Client: My target is molybdenum cofactor biosynthesis protein B: MGHLEHKEDAKANKPLNVYVVTLSDTRRENNDESGKYIRERLISFSHNVSGYSIIKDDKDLLEGLVVKICLPDVKLPIDAVIINGGTGVSFKDMTYETLRDIYDKELYGFGELFRSLSYKEIGSSSIMSRASAGIYNGKIIFSVPGSMNAVKLAMENIILGEIGHIYYEISKHLT

My starting nanobody is: QVQLQESGGGLVQAGGSLRLSCAASGNRSGLNIMGWYRQAPGKEREFVAAIFRSGETVYADSVKGRFTISRDNAKNTVYLQMNSLKPEDTAVYYCASLIRNYWGQGTQVTVSS

Structure prediction before any mutation:
């Protein structure tokens, strides 16, 4: 059967437990507008925001947090992680390199689609946005740029619409 | 590239103790978070404990209070002290790097009644 038929499956519409991570040297909860947007949109789609952290742009901190979130935890199960920040090409932008080493399976189509949609807004500069997504330990990880425009683009055009279907596909052989 | 070698497994009576060691060779970013998994016959591999380079630890509920994970960063070696062993702890124990999924060959732990 086709994947489009599964988007309407009951498992594809299940509320998910999502952890939100902001990578920033400067943001705090009271001024993390991008992180707030992600959390509010998840709630509006009937998902649970099971955690939220702001961490500095640091490879070891991101590695530690992502692995810890994705370990088994019966008290606070996590289905997906959405990370914003650190996706540019500067020396300090290390999110993709960090996550590439973590992913069991990378969803290359996410980055491709994100940059295609971003091209319509910012033109060829979209090639510098290293958004990615993948699967780790049965959990979905999305990584997007930290700007409000990038977060809105990813959430509204890709993540909110596909997260349930991706969850269904990665979990259907584990039950 | 990282190679992981476990040691210290064996046969022990219920209530006894064992200490497992895992020596890592090769040094890449994949050694930041190390841990132990176990697999009993006919069961899926399950998480036991993890330790960060910083010393922070995480334990599965089934082993909390009985097992202690530790590491010696200078030797790139991780240890699992297993106390108050139960027959249910019988399994092959694997050392792992939780980044890039490097695995050791495993060491058998058998706990007899």
């Amino acid at each position: 059967m086709g994947h489009l038929e599964h988007k309407e499956d009951a498992k594809a519409n299940k509320p998910l437990n999502v952890y939100v991570v902001t990578l920033s040297d400067t943001r705090r909860e009271n001024n993390d507008e991008s992180g707030k947007y992600i959390r509010e949109r998840l709630i509006s789609f009937s998902h649970n925001v099971s955690g939220y952290s702001i961490i500095k742009d640091d490879k070891d901190l991101l590695e530690g947090l992502v692995v810890k979130i994705c370990l088994p935890d019966v008290k606070l199960p996590i289905d997906a992680v959405i990370i914003n920040g650190g996706t540019g090409v500067s020396f300090k932008d290390m999110t993709y390199e960090t996550l590439r080493d973590i992913y069991d399976k990378e969803l290359y189509g996410f980055g491709e689609l994100f940059r295609s949609l971003s091209y319509k807004e910012i033109g060829s500069s979209s090639i510098m946005s290293r958004a990615s997504a993948g699967i780790y330990n049965g959990k979905i990880i999305f990584s997007v740029p930290g700007s409000m425009n990038a977060v809105k683009l990813a959430m509204e055009n890709i993540i909110l619409g596909e997260i349930g279907h991706i969850y269904y596909e990665i979990s259907k052989h584990l039950t | 590239q990282v190679q992981l070698q476990e040691s210290g497994g064996g046969l022990v009576q219920a209530g006894g103790s064992l200490r497992l060691s895992c020596a890592a060779s090769g040094n890449r970013s994949g050694l930041n978070i190390m841990g132990w998994y176990r697999q009993a016959p006919g069961k899926e591999r399950e998480f036991v404990a993890a330790i960060f380079r910083s010393g922070e630890t995480v334990y599965a509920d089934s082993v909390k209070g009985r097992f202690t994970i530790s590491r010696d960063n200078a030797k790139n070696t991780v240890y699992l002290q297993m106390n108050s062993l139960k027959p249910e702890d019988t399994a092959v124990y694997y050392c792992a790097s939780l980044i890039r999924n490097y695995w050791g060959q495993g060491t058998q732990v058998t706990v007899s009644s």

How does it sit on the target?

Consultant: The structures and outcomes here are all computed, not measured. Numbering runs sequentially along each chain, without an antibody scheme. The binder's I33, F47, F52, V58 and L98 cover a nonpolar patch formed by the target's G64, V67, L71 and P72, while binder I99 lies against target E63, D101 and I102. Binder E56 and R100 form salt bridges with target K68 and D101, respectively, and binder N32 and N101 hydrogen-bond to target E63 and D104.

Client: Binder N32 hydrogen-bonds to target E63, and binder F52 rests on target G64. Do N32→L and F52→R together push predicted affinity up or down?

Consultant: Far down. The mutant has no reliable pose. Leucine cannot make that side-chain hydrogen bond, and arginine brings charge to a nonpolar patch, so either change could be responsible.

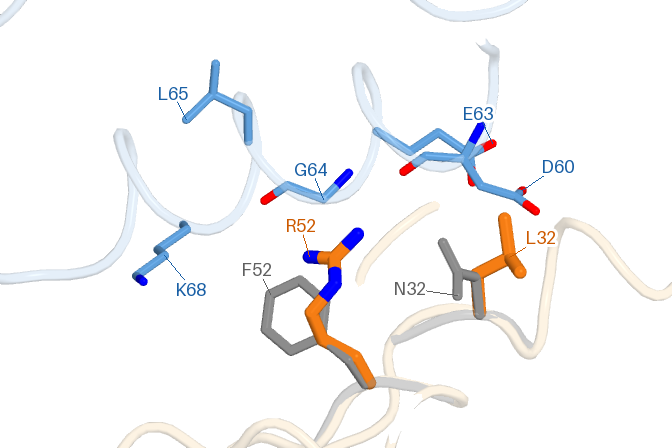
N32→L and F52→R overlaid on the earlier pose near target D60, E63, G64, L65 and K68, with old side chains gray, new ones orange and target residues blue. Throughout, dashed lines are the polar contacts of just the one model drawn; only those that persist from model to model count as bonds in the text.

Client: Binder S29 grazes target E63, while binder L98 contacts target V67 and L71 and makes a backbone hydrogen bond to Y136. Is predicted binding diminished with S29→P and L98→I?

Consultant: Yes, diminished, and the placement is uncertain. Proline may constrain CDR1, or isoleucine may fit the patch poorly; this pair cannot separate the two.

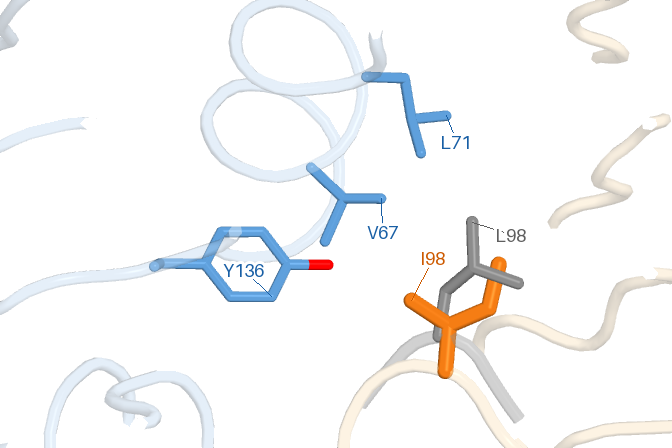
L98→I beside target V67, L71 and Y136.

Client: Binder E56 pairs with target K68, and binder I99 touches target E63, D101 and I102. With E56→N and I99→V, is the mutant expected to hold on as well as before?

Consultant: No, less well, with no dependable pose to inspect. Losing the charge that pairs with target K68 is a plausible cause, though the smaller valine could contribute.

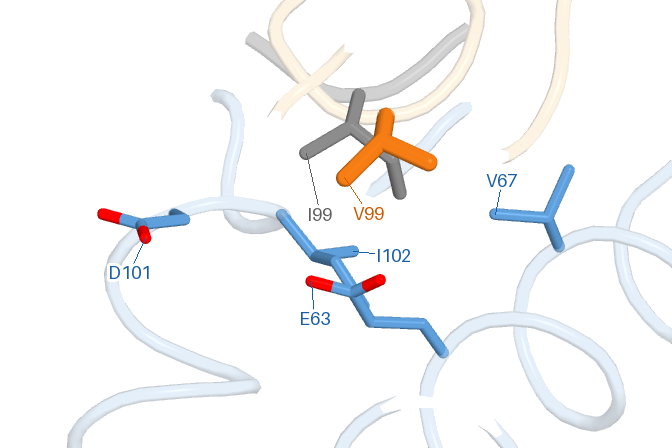
I99→V overlaid on the earlier pose near target E63, V67, D101 and I102.

Client: What about E56→A alone, at that same partner of target K68? Is modelled binding worse than for the current lead?

Consultant: Yes, worse, so the starting design remains the current lead. The pose is unresolved, but alanine cannot form the salt bridge, which suggests that pairing matters.

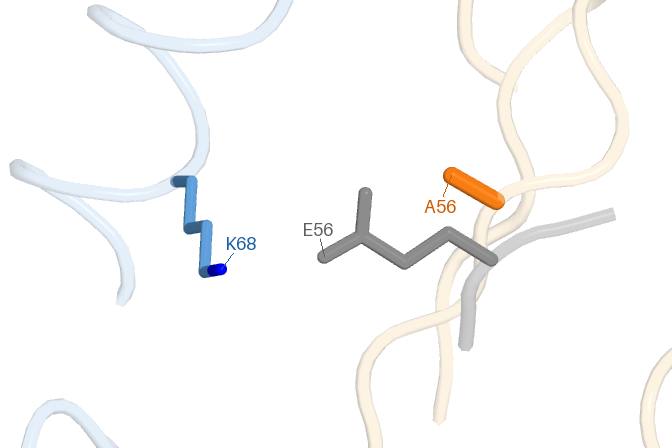
E56→A beside target K68.

Client: Binder S29 only brushes target E63, and binder R53 has no stable contact. Which way do S29→R and R53→K push predicted affinity?

Consultant: Up, by a lot, and this mutant becomes the current lead. Binder R29 forms salt bridges with target D60 and E63, despite lying against the positive K59. Binder K53 also pairs with target D60, while binder I33 gains contact with target E63 and binder F52 with target V67. Well-placed positive charges probably suit this acidic stretch, though neither change can take sole credit.

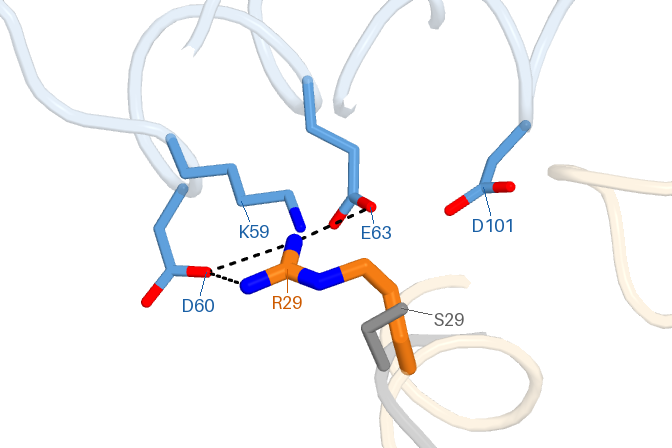
S29→R among target K59, D60, E63 and D101.

Client: Binder I99 sits against target E63, D101 and I102. Is computed binding diminished by I99→W?

Consultant: Yes, greatly. No convincing pose emerges, so I can only infer that tryptophan is too bulky for this space.

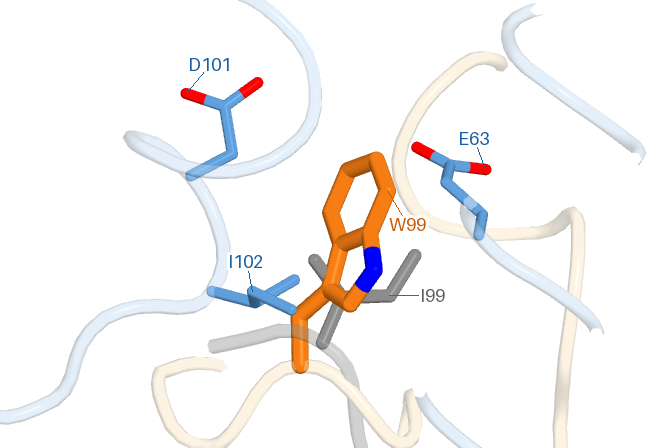
I99→W near target E63, D101 and I102.

Client: Binder N101 hydrogen-bonds to target D104. Is the N101→H mutant predicted to hold on as well as before?

Consultant: Yes, about as well. Histidine keeps that bond and rests against target D104 and Y136, and binder R100 gains a backbone-to-backbone hydrogen bond with target D101. The additions apparently bring little, and the current lead keeps N101.

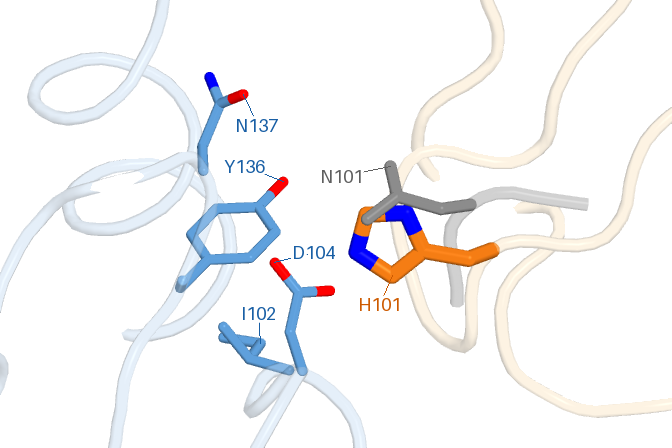
N101→H near target I102, D104, Y136 and N137.

Client: Binder I33 contacts target E63 and V67. Is I33→E predicted to bind worse than the current lead?

Consultant: No, better, and the change is carried forward. Glutamate still touches both residues, but it puts a negative charge near target E63, and binder I99 loses contact with target D101. These contacts don't explain the gain.

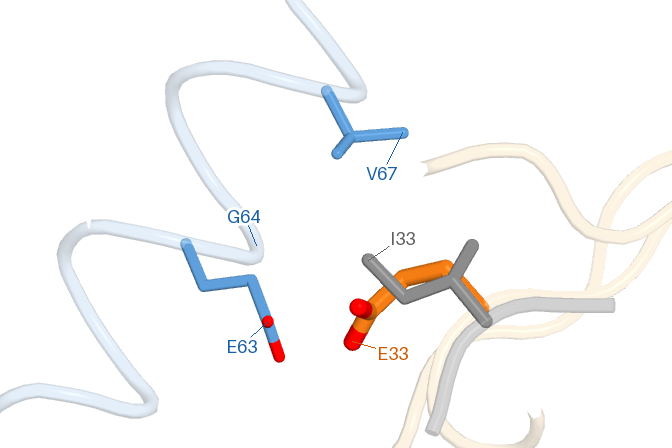
I33→E beside target E63, G64 and V67.

Client: Binder L98 now lies against target V67, with its backbone bonded to Y136. Does L98→I alone move expected affinity up or down?

Consultant: Sharply down. Isoleucine only skims target V67 and Y136. It is as large as leucine but branches closer to the backbone, which probably disturbs both the packing and the hydrogen bond.

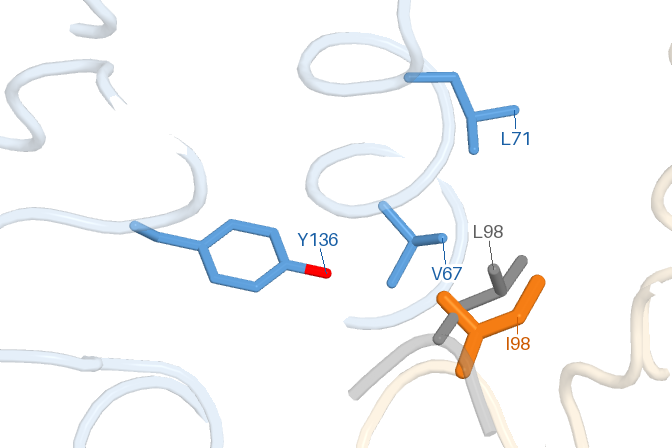
L98→I with target V67, L71 and Y136.

Client: Binder R29 lies against the like-charged target K59 and forms a salt bridge with target E63. Is modelled binding diminished by R29→L?

Consultant: Yes, diminished. Leucine finds no lasting contact, and binder N32 loses its hydrogen bond to target E63, although binder I99 picks up target V67. The salt bridge seems to outweigh any repulsion from target K59.

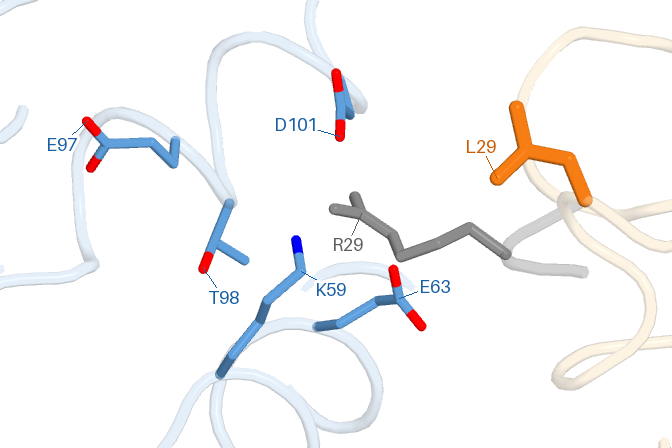
R29→L near target K59, E63, E97, T98 and D101.

Client: Binder G30 makes no consistent contact. Is the G30→F mutant expected to hold on as well as before?

Consultant: Yes, and even better, so it becomes the current lead. The phenylalanine settles against target D101, probably adding contact surface that glycine could not supply.

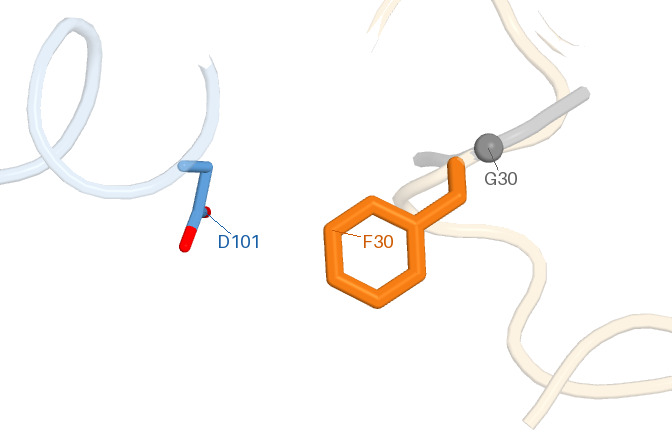
G30→F beside target D101.

Client: Binder R100 lies along target D101, forming a salt bridge and hydrogen-bonding to its backbone. Is R100→I computed to bind worse than the current lead?

Consultant: Yes, far worse. Isoleucine keeps no steady hold on the target. Binder F30 also loses target D101, and binder N101 loses its bond to target D104, suggesting that the arginine anchors this whole edge.

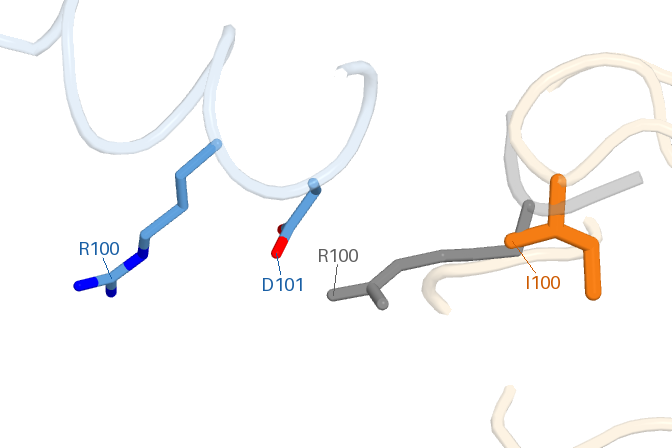
Binder R100→I near the target's own R100 and D101.

Client: Binder F30 touches target D101, and binder V58 touches target L71. I'd welcome your opinion on whether F30→G with V58→N pushes predicted affinity up or down.

Consultant: Down. Glycine gives up the contact with target D101, while asparagine still meets target L71. Undoing the helpful phenylalanine probably accounts for some of the loss; the effect of V58→N itself is unclear.

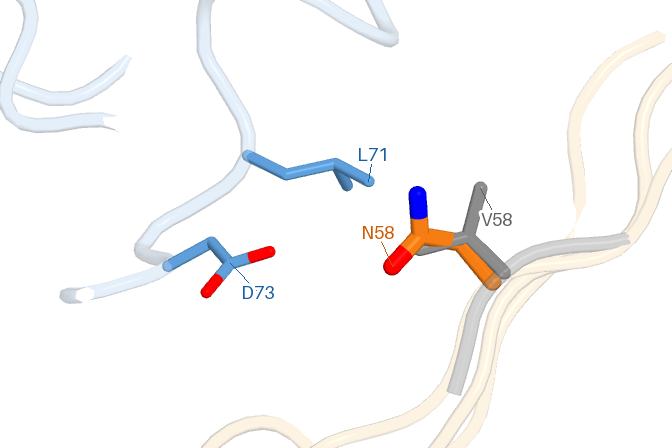
V58→N near target L71 and D73.

Client: Binder I99 currently contacts target E63 and I102. Is predicted binding diminished by I99→V alone?

Consultant: No, it is essentially undiminished. Valine touches target E63, D101 and I102, so a smaller branched side chain seems sufficient. That hints that E56→N was the costly change in the earlier pair, although the background differed. The current lead retains I99.

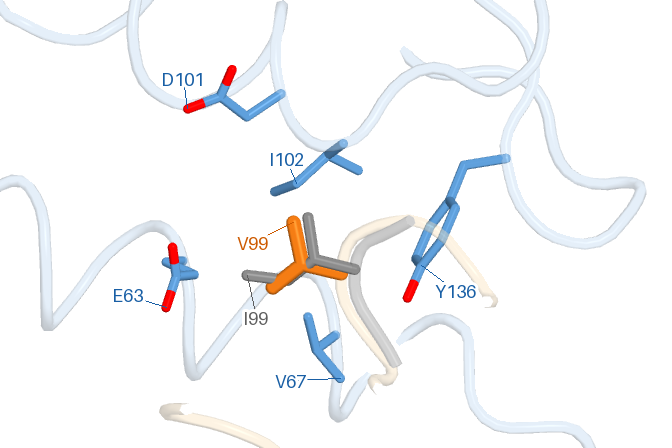
I99→V among target E63, V67, D101, I102 and Y136.

Client: Binder R29, still beside target K59, now forms salt bridges with target E63 and D101. Does the R29→N mutant hold on as well in the predictions?

Consultant: No, it holds on less well. Asparagine scarcely reaches target E63, and a new contact between binder I99 and target V67 does not compensate. With both leucine and asparagine falling short, this position probably needs arginine's reach, its charge, or both.

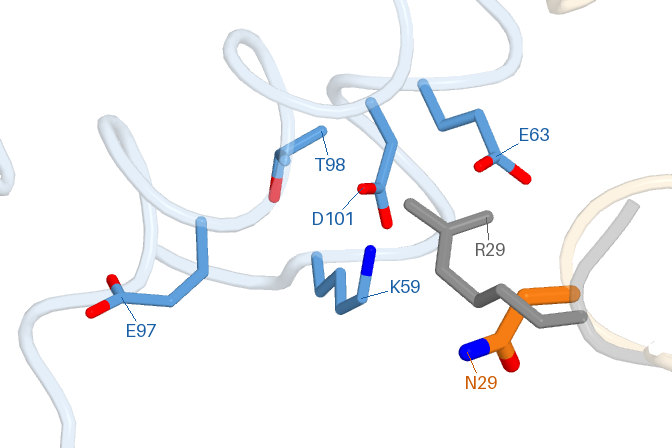
R29→N near target K59, E63, E97, T98 and D101.

Client: Binder F30 rests on target D101, and binder I99 on target E63 and I102. Is a mutant with F30→Y and I99→F predicted to bind worse than the current lead?

Consultant: Yes, much worse. Tyrosine has no stable contact. Binder F99 touches target E63, D101 and I102 and makes a backbone hydrogen bond to Y136, and binder E33 gains target G64. However, binder F47 loses target P72, binder V58 loses target L71, and binder K64 moves away from the like-charged target K75. The larger residue at 99 may tilt the binder off the nonpolar patch, but neither change is isolated here.

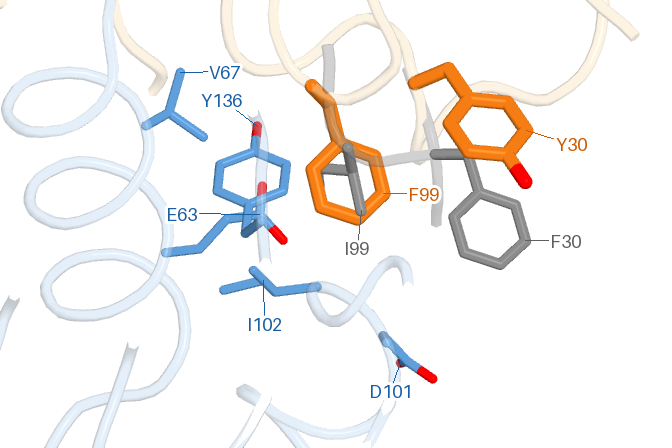
I99→F and F30→Y near target E63, V67, D101, I102 and Y136.

Client: Which design comes out best overall?

Consultant: The one carrying S29→R, G30→F, I33→E and R53→K, which has a confidently modelled interface and far better predicted binding than the start: QVQLQESGGGLVQAGGSLRLSCAASGNRRFLNEMGWYRQAPGKEREFVAAIFKSGETVYADSVKGRFTISRDNAKNTVYLQMNSLKPEDTAVYYCASLIRNYWGQGTQVTVSS

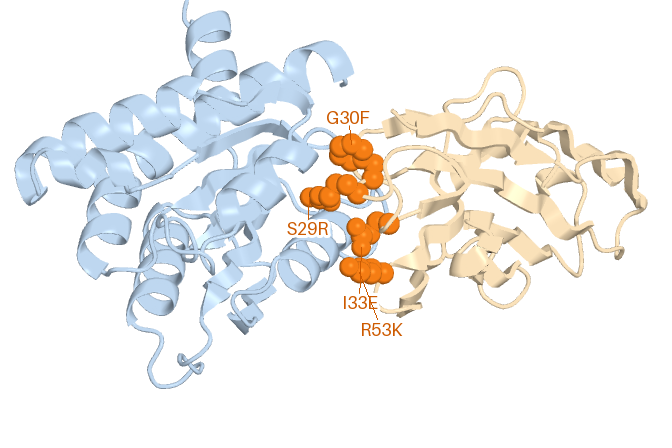
The whole final complex, with the target pale blue, the binder pale orange and side chains that differ from the start as orange spheres.

Client: What does this target want from a binder?

Consultant: The predictions favor a nonpolar center bordered by complementary charges. Binder F47, A50, F52, V58 and L98 cover the patch around target V67 and L71, with leucine strongly preferred to isoleucine at 98. Long, positive side chains suit the acidic edge: binder R29 at target E63 and D101, binder R100 at target D101, and binder K53 at target D60, though that lysine's own contribution is untested. Binder E56 and D61 meet target K68 and K75, and binder N32 and N101 supply hydrogen bonds.

They also favor phenylalanine over glycine at binder position 30 and, for unclear reasons, glutamate at 33. Position 101 accepts asparagine or histidine, and 99 accepts isoleucine or valine. They argue against removing the charges at 29, 56 or 100, and against tryptophan, and possibly other aromatic rings, at 99.